# Fitting a minibinder to QslA

The binder covers a mostly helical surface of QslA, the LasR-specific antiactivator from Pseudomonas, where aromatic and leucine side chains lie beside charged residues and flanking loops.

Target sequence: MYEYVSVPSAEGSPAIRTPWGDKYAPVIKDGVRCAETWLEGSSLPLWWALSHNRKCHRPGDYQEAFEAGFLLRLQQTLIIRREAVFPINQLRCLSL

Starting 92-residue binder: SEEELYRRIRASQREIFRIFEKIEDGTVTDEDVERLARALDELADALDEAAKIGMPSYAGDILILRDIAKELASSDPRVRRALAEFYRRRGQ

Predicted complex (target, then binder):
Amino acid sequence: MYEYVSVPSAEGSPAIRTPWGDKYAPVIKDGVRCAETWLEGSSLPLWWALSHNRKCHRPGDYQEAFEAGFLLRLQQTLIIRREAVFPINQLRCLSL
Amino acid sequence: SEEELYRRIRASQREIFRIFEKIEDGTVTDEDVERLARALDELADALDEAAKIGMPSYAGDILILRDIAKELASSDPRVRRALAEFYRRRGQ
């Protein structure tokens, strides 16, 4: 039985278990890292950060696993920020 | 099942992201806009079902896609209209 990859907990949000098998762990971790980099104050548009960084992985399942890591880390962080304090600067960057 | 539901979510996101690429490239068509509207509905339906069976939360997925869509929609009024209609129907 394959072990499923988990996206580690983010501050205030629990870890999220994914249906991705072990071979996708490095790619999911890379997606998480890229999302964290964007959240720390990247001036790049959100779509560009996701779509550009995923391209270094093979098309298909590996790019989708990257997307999963990226989106789940954002989900953990943005849900908390949107419900408590929403960062206006990130919205303005996304609206350009 | 959770597996089937996750496959639906992945399929919807794949179609949405394919269309996002076309919006960014300036090659989006009227048919693409109609497909985007359908894919957003399918994703929202799948996320609603996931919530009912206690799958991990995907509430942020719609918000994340909304932010990306706003970022891209400034380039095409047809996309802006499709997104506005989608969020209106969903009570956003």

All structures and binding outcomes here come from computation and would need experiments to confirm them. Each variant is made from the incumbent, the best design so far, and replaces it only by outperforming it. Residues belong to the binder unless marked as the target's.

## 1. Y6L, F20W, E24H, L72M

Problem: Y6 in helix 1 touches target P19 and hydrogen-bonds to target W20. F20 and E24 in the same helix, and L72 in helix 3, meet target W47. Do these mutations affect binding at all?

Solution: Yes, predicted binding is far weaker. No reliable pose emerges, so contacts cannot identify the cause.

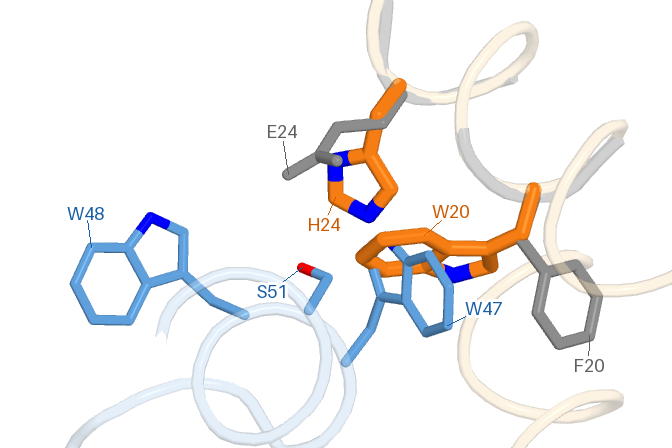
F20W and E24H are overlaid on the incumbent's pose, with old side chains gray, new ones orange and target W47, W48 and S51 blue. Each close-up shows one of several predicted models, with close polar atoms joined by dashes; some don't hold up in repeat predictions, and the text doesn't count them.

## 2. F17Y, F20E, A59L, S74P

Problem: In helix 1, F17 nestles among target W47, L50, E67 and L71, and F20 rests on target W47. In helix 3, A59 grazes target Q75 and S74 has no steady partner. Is binding preserved?

Solution: No, it is predicted to fall sharply, leaving the pose uncertain. Polar groups may suit this hydrophobic patch poorly, or proline may disturb helix 3.

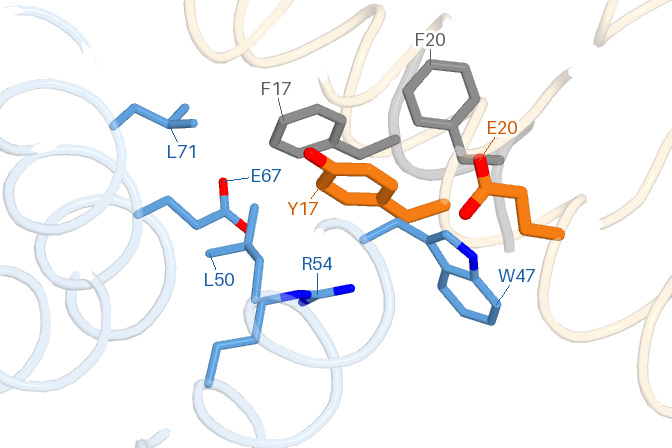
F17Y and F20E appear with target W47, L50, E67 and L71.

## 3. R10L, R14L, Y58H, L63E

Problem: In helix 1, R10 forms salt bridges with target D61 and E64, and R14 with target E64. Loop residue Y58 brushes target L72, and L63 in helix 3 brushes target R82. Which binds more tightly, variant or incumbent?

Solution: The incumbent, by a wide computed margin. The variant has no dependable pose, plausibly because leucines cannot pair with the target's acidic residues.

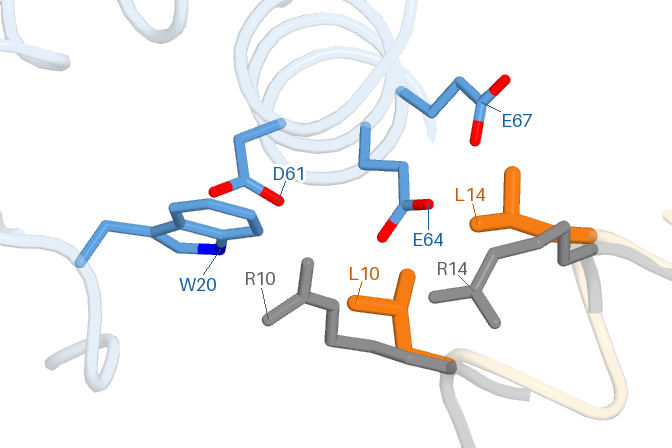
R10L and R14L are overlaid on the incumbent's pose near target W20, D61 and E64.

## 4. E21W, L63W

Problem: E21 in helix 1 lies against target W47 and pairs with target R54, while L63 skims target R82. Do two tryptophans change binding?

Solution: Yes, they weaken predicted binding. W21 contacts target W47, S51 and R54, and W63 leans on target R82. Despite the added packing, one or both rings may be too bulky.

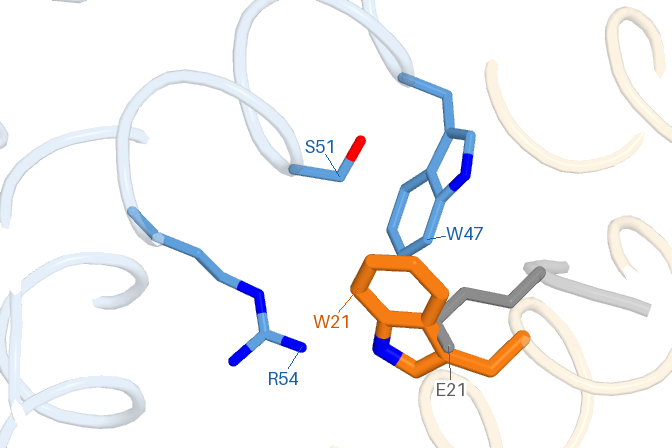
E21W appears with target W47, S51 and R54.

## 5. F17L, S74Q

Problem: F17 touches target W47, L50, E67 and L71, whereas S74 makes no lasting contact. Does binding hold up?

Solution: No, modelled binding is reduced. L17 keeps target W47 and E67 but loses target L50 and L71, and Q74 remains unengaged. Leucine probably fills this site less well than phenylalanine.

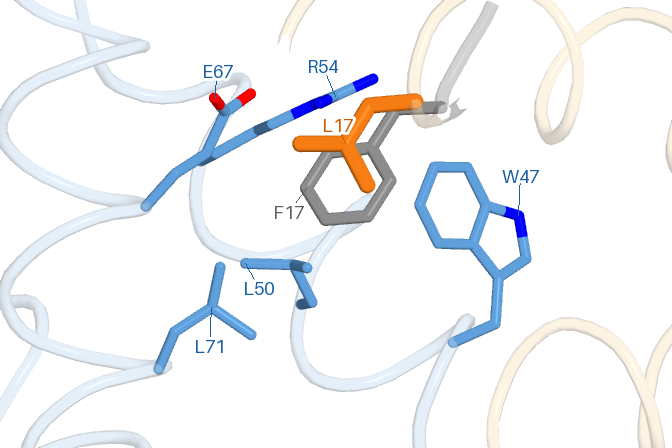
F17L appears with target W47, L50, E67 and L71.

## 6. R14E, P56L, A59G, E71Q

Problem: R14 pairs with target E64, loop residue P56 touches target I16, and A59 grazes target Q75. E71 in helix 3 hydrogen-bonds to the backbone of target L46 and W47. Does the variant or the incumbent bind better?

Solution: The incumbent is predicted to bind far better, and the variant cannot be placed reliably. Repulsion between E14 and target E64 is one possible cause, and weaker hydrogen bonds from uncharged Q71 another.

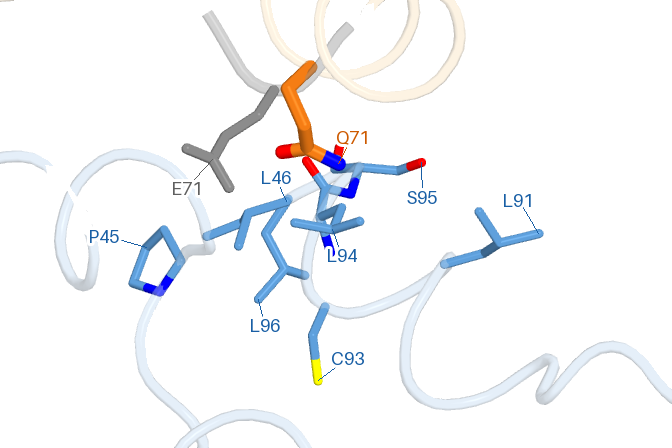
E71Q is overlaid on the incumbent's pose near target P45, L46 and L94.

## 7. E71R, L72T

Problem: E71 holds the backbone of target L46 and W47, and L72 rests against target W47. Does mutating both matter?

Solution: Yes, computed binding drops steeply, with no convincing pose. Arginine cannot accept hydrogen bonds as glutamate does, and threonine offers less hydrophobic surface, so either could contribute.

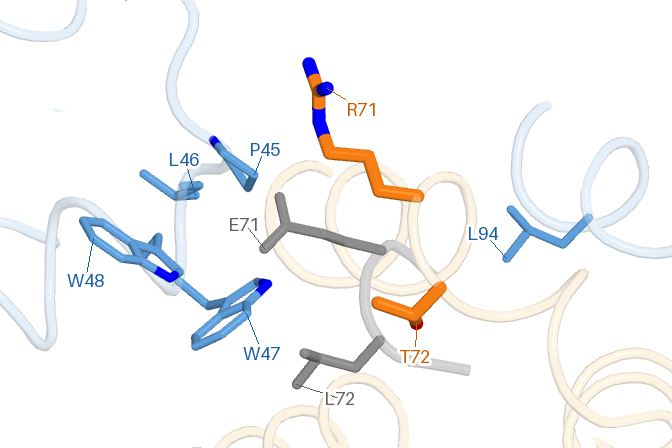
E71R and L72T appear with target P45, L46 and W47.

## 8. Q13K, D61W

Problem: Q13 in helix 1 only just reaches target L71, and the binder's D61 in helix 3 skims target Q75. Is binding preserved?

Solution: Preserved and improved, by prediction, so this variant becomes the incumbent. In a shifted pose, K13 forms a salt bridge with target E67. W61 covers target A68, L71 and L72, with a backbone hydrogen bond to target Q75. Charge pairing and hydrophobic burial may both help.

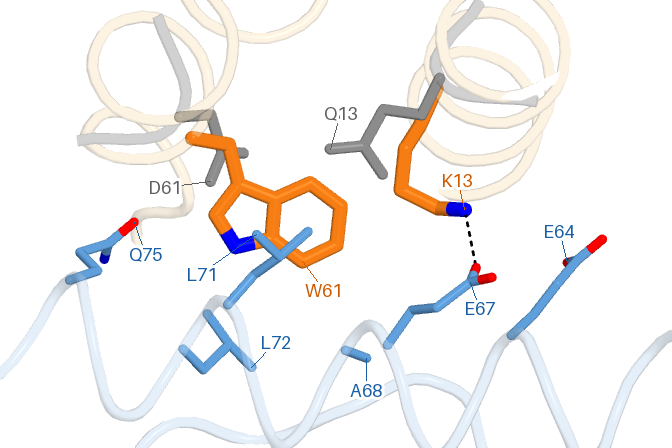
D61W and Q13K appear with target E67, A68, L71, L72 and Q75.

## 9. A37L, R81E

Problem: Neither A37 in helix 2 nor R81 in helix 4 steadily touches the target. Which design binds more tightly?

Solution: Neither; their predictions look equivalent, and the incumbent stays. The pose moves, but both positions still lack steady contacts, which probably explains the tie.

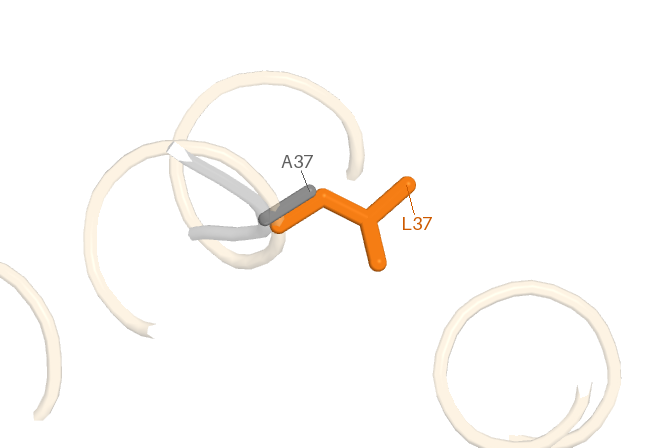
A37L appears with no target residue close enough to draw.

## 10. L63I, D67I, I68H, E71D

Problem: Along helix 3, L63 and D67 have no steady partners, I68 lies against target L46 and W47, and E71 bonds to their backbone. Do these mutations alter binding?

Solution: Yes, they greatly weaken it in the model. I63 grazes target I79, I67 meets target L46, and H68 keeps its predecessor's partners. D71 loses the backbone hydrogen bonds, suggesting aspartate is too short, though the more polar H68 may also hurt.

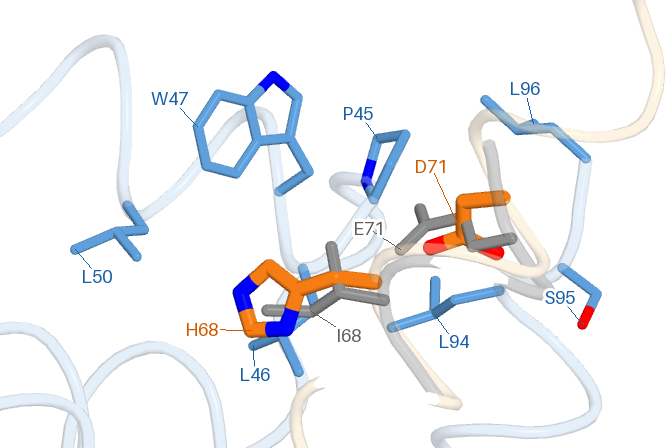
E71D and I68H appear with target P45, L46, W47 and L94.

## 11. Y58G, D67S

Problem: Y58 now contacts target I16 and L72 and hydrogen-bonds to the backbone of target R17. D67 is unengaged. Is binding maintained?

Solution: No, expected binding declines. The pose shifts and S67 bonds to the backbone of target C93 and L94, but G58 merely brushes target L72 and Q75. Losing the ring may cost packing and loosen the loop.

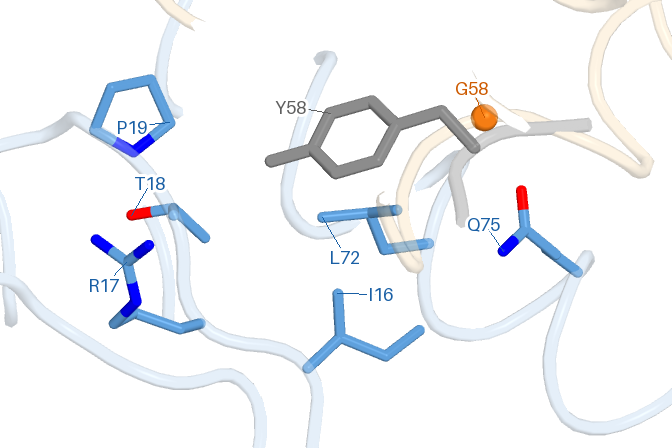
Y58G appears with target I16, R17, L72 and Q75.

## 12. F20L, A59L, I68V, E71A

Problem: F20 and I68 touch target W47, A59 grazes target Q75, and E71 bonds to the backbone of target L46 and W47. Which holds the target better, variant or incumbent?

Solution: Predictions strongly favor the incumbent. The variant lacks a trustworthy pose, perhaps because smaller side chains around target W47 sacrifice both packing and hydrogen bonds.

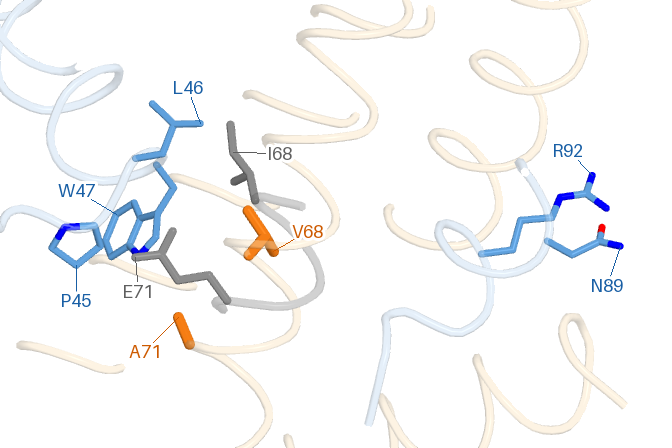
E71A and I68V appear with target P45, L46 and W47.

## 13. P56L, G60V

Problem: P56 rests on target R17, and G60 in helix 3 makes a backbone hydrogen bond to target Q75. Do larger side chains make a difference?

Solution: Yes, predicted binding weakens. In a shifted pose, L56 skims target Q75, while V60 presses against target Q75 and L78 without the hydrogen bond. Valine may prevent the close approach that glycine allows.

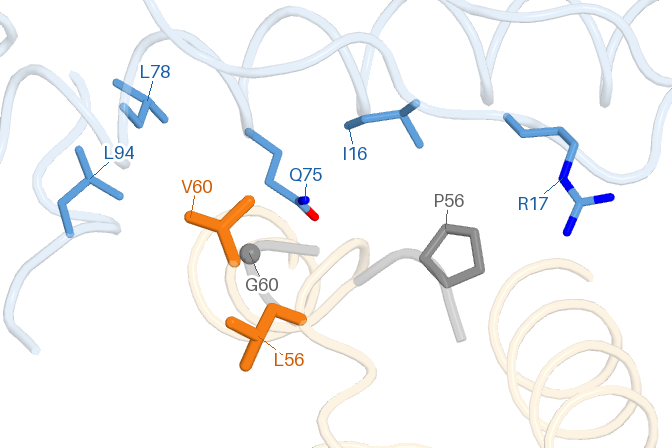
G60V and P56L appear with target I16, R17, Q75 and L78.

## 14. E2H, L72I

Problem: E2 in helix 1 forms a salt bridge with target R17, and L72 touches target W47. Is binding preserved?

Solution: Yes, computed binding is essentially unchanged, and the incumbent stays. I72 still meets target W47. The pose shifts, and H2, P56 and Y58 lose their hold on the target's I16–R17 segment, suggesting those contacts are dispensable.

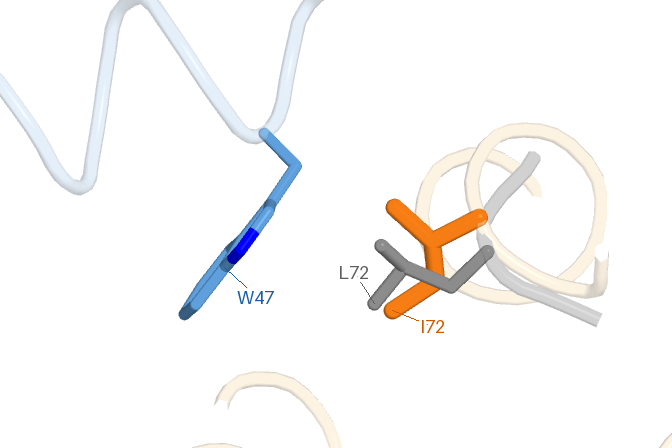
L72I appears with target W47.

## 15. A37L, P56D, R80Q, R81E

Problem: P56 contacts target R17, while A37 and the helix 4 residues R80 and R81 have no steady partners. Which binds more tightly, variant or incumbent?

Solution: The variant is predicted to, and becomes the incumbent. The pose shifts, L37 reaches target L94, L65 meets target L71, and Y6 regains its hydrogen bond to target W20. D56, Q80 and E81 make no steady contacts. Since A37L with R81E is neutral in variant 9, P56D or R80Q probably contributes, perhaps indirectly.

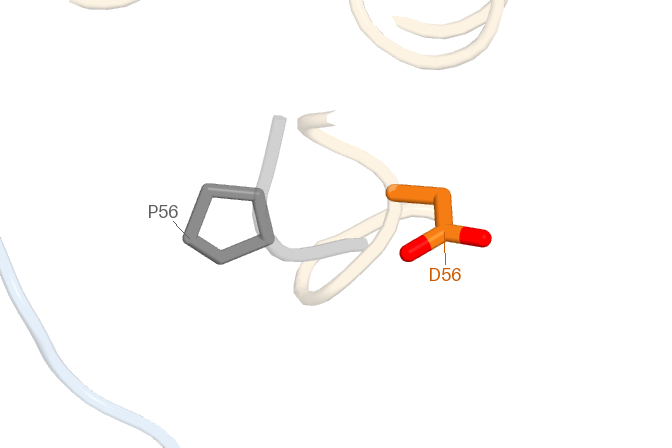
P56D appears with the old binder overlaid on the new pose and no target residue close enough to draw.

## 16. E21A, Q92E

Problem: E21 touches target W47 and pairs with target R54, while the terminal Q92 is unengaged. Do these mutations do anything to binding?

Solution: Not really; they are neutral in the model and are not kept. A21 only grazes target W47 and E92 finds no partner, so the salt bridge appears unnecessary.

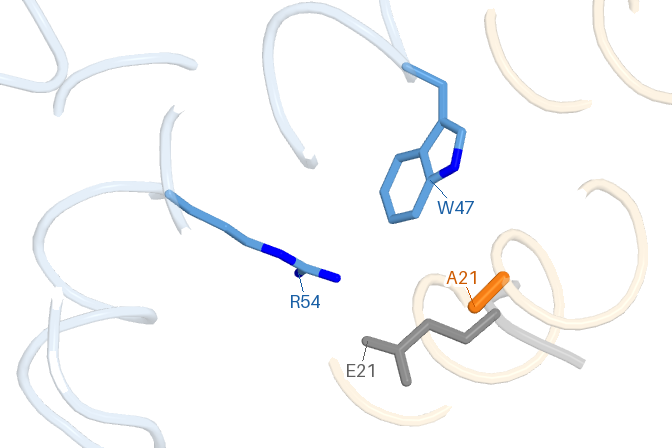
E21A appears with target W47 and R54.

## What QslA wants from a binder

The best design is variant 15, which carries Q13K, A37L, P56D, D61W, R80Q and R81E and is predicted to bind far better than the start.

Final sequence: SEEELYRRIRASKREIFRIFEKIEDGTVTDEDVERLLRALDELADALDEAAKIGMDSYAGWILILRDIAKELASSDPRVQEALAEFYRRRGQ

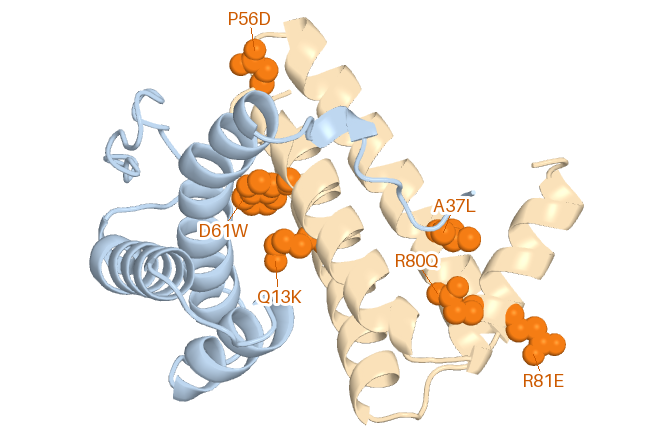
The final complex shows the target in pale blue and the binder in pale orange, with mutated side chains as orange spheres.

The predictions favor hydrophobic side chains around target W47, supplied by F17, F20, I68 and leucine or isoleucine at 72. They also favor positive charges at 10, 13 and 14, facing target D61, E64 and E67. Aromatic Y58 and W61 cover the patch around target L72, tiny G60 lies against target Q75, and L37 adds packing at target L94.

Variants that remove these positive charges, trim the aromatics, add polarity to the packing around target W47, or add bulk at 21 or 60 all fare worse, although no mutation is tested alone. E71 is not among the final design's steady contacts, yet every variant replacing it fares far worse, so the predictions favor keeping glutamate there.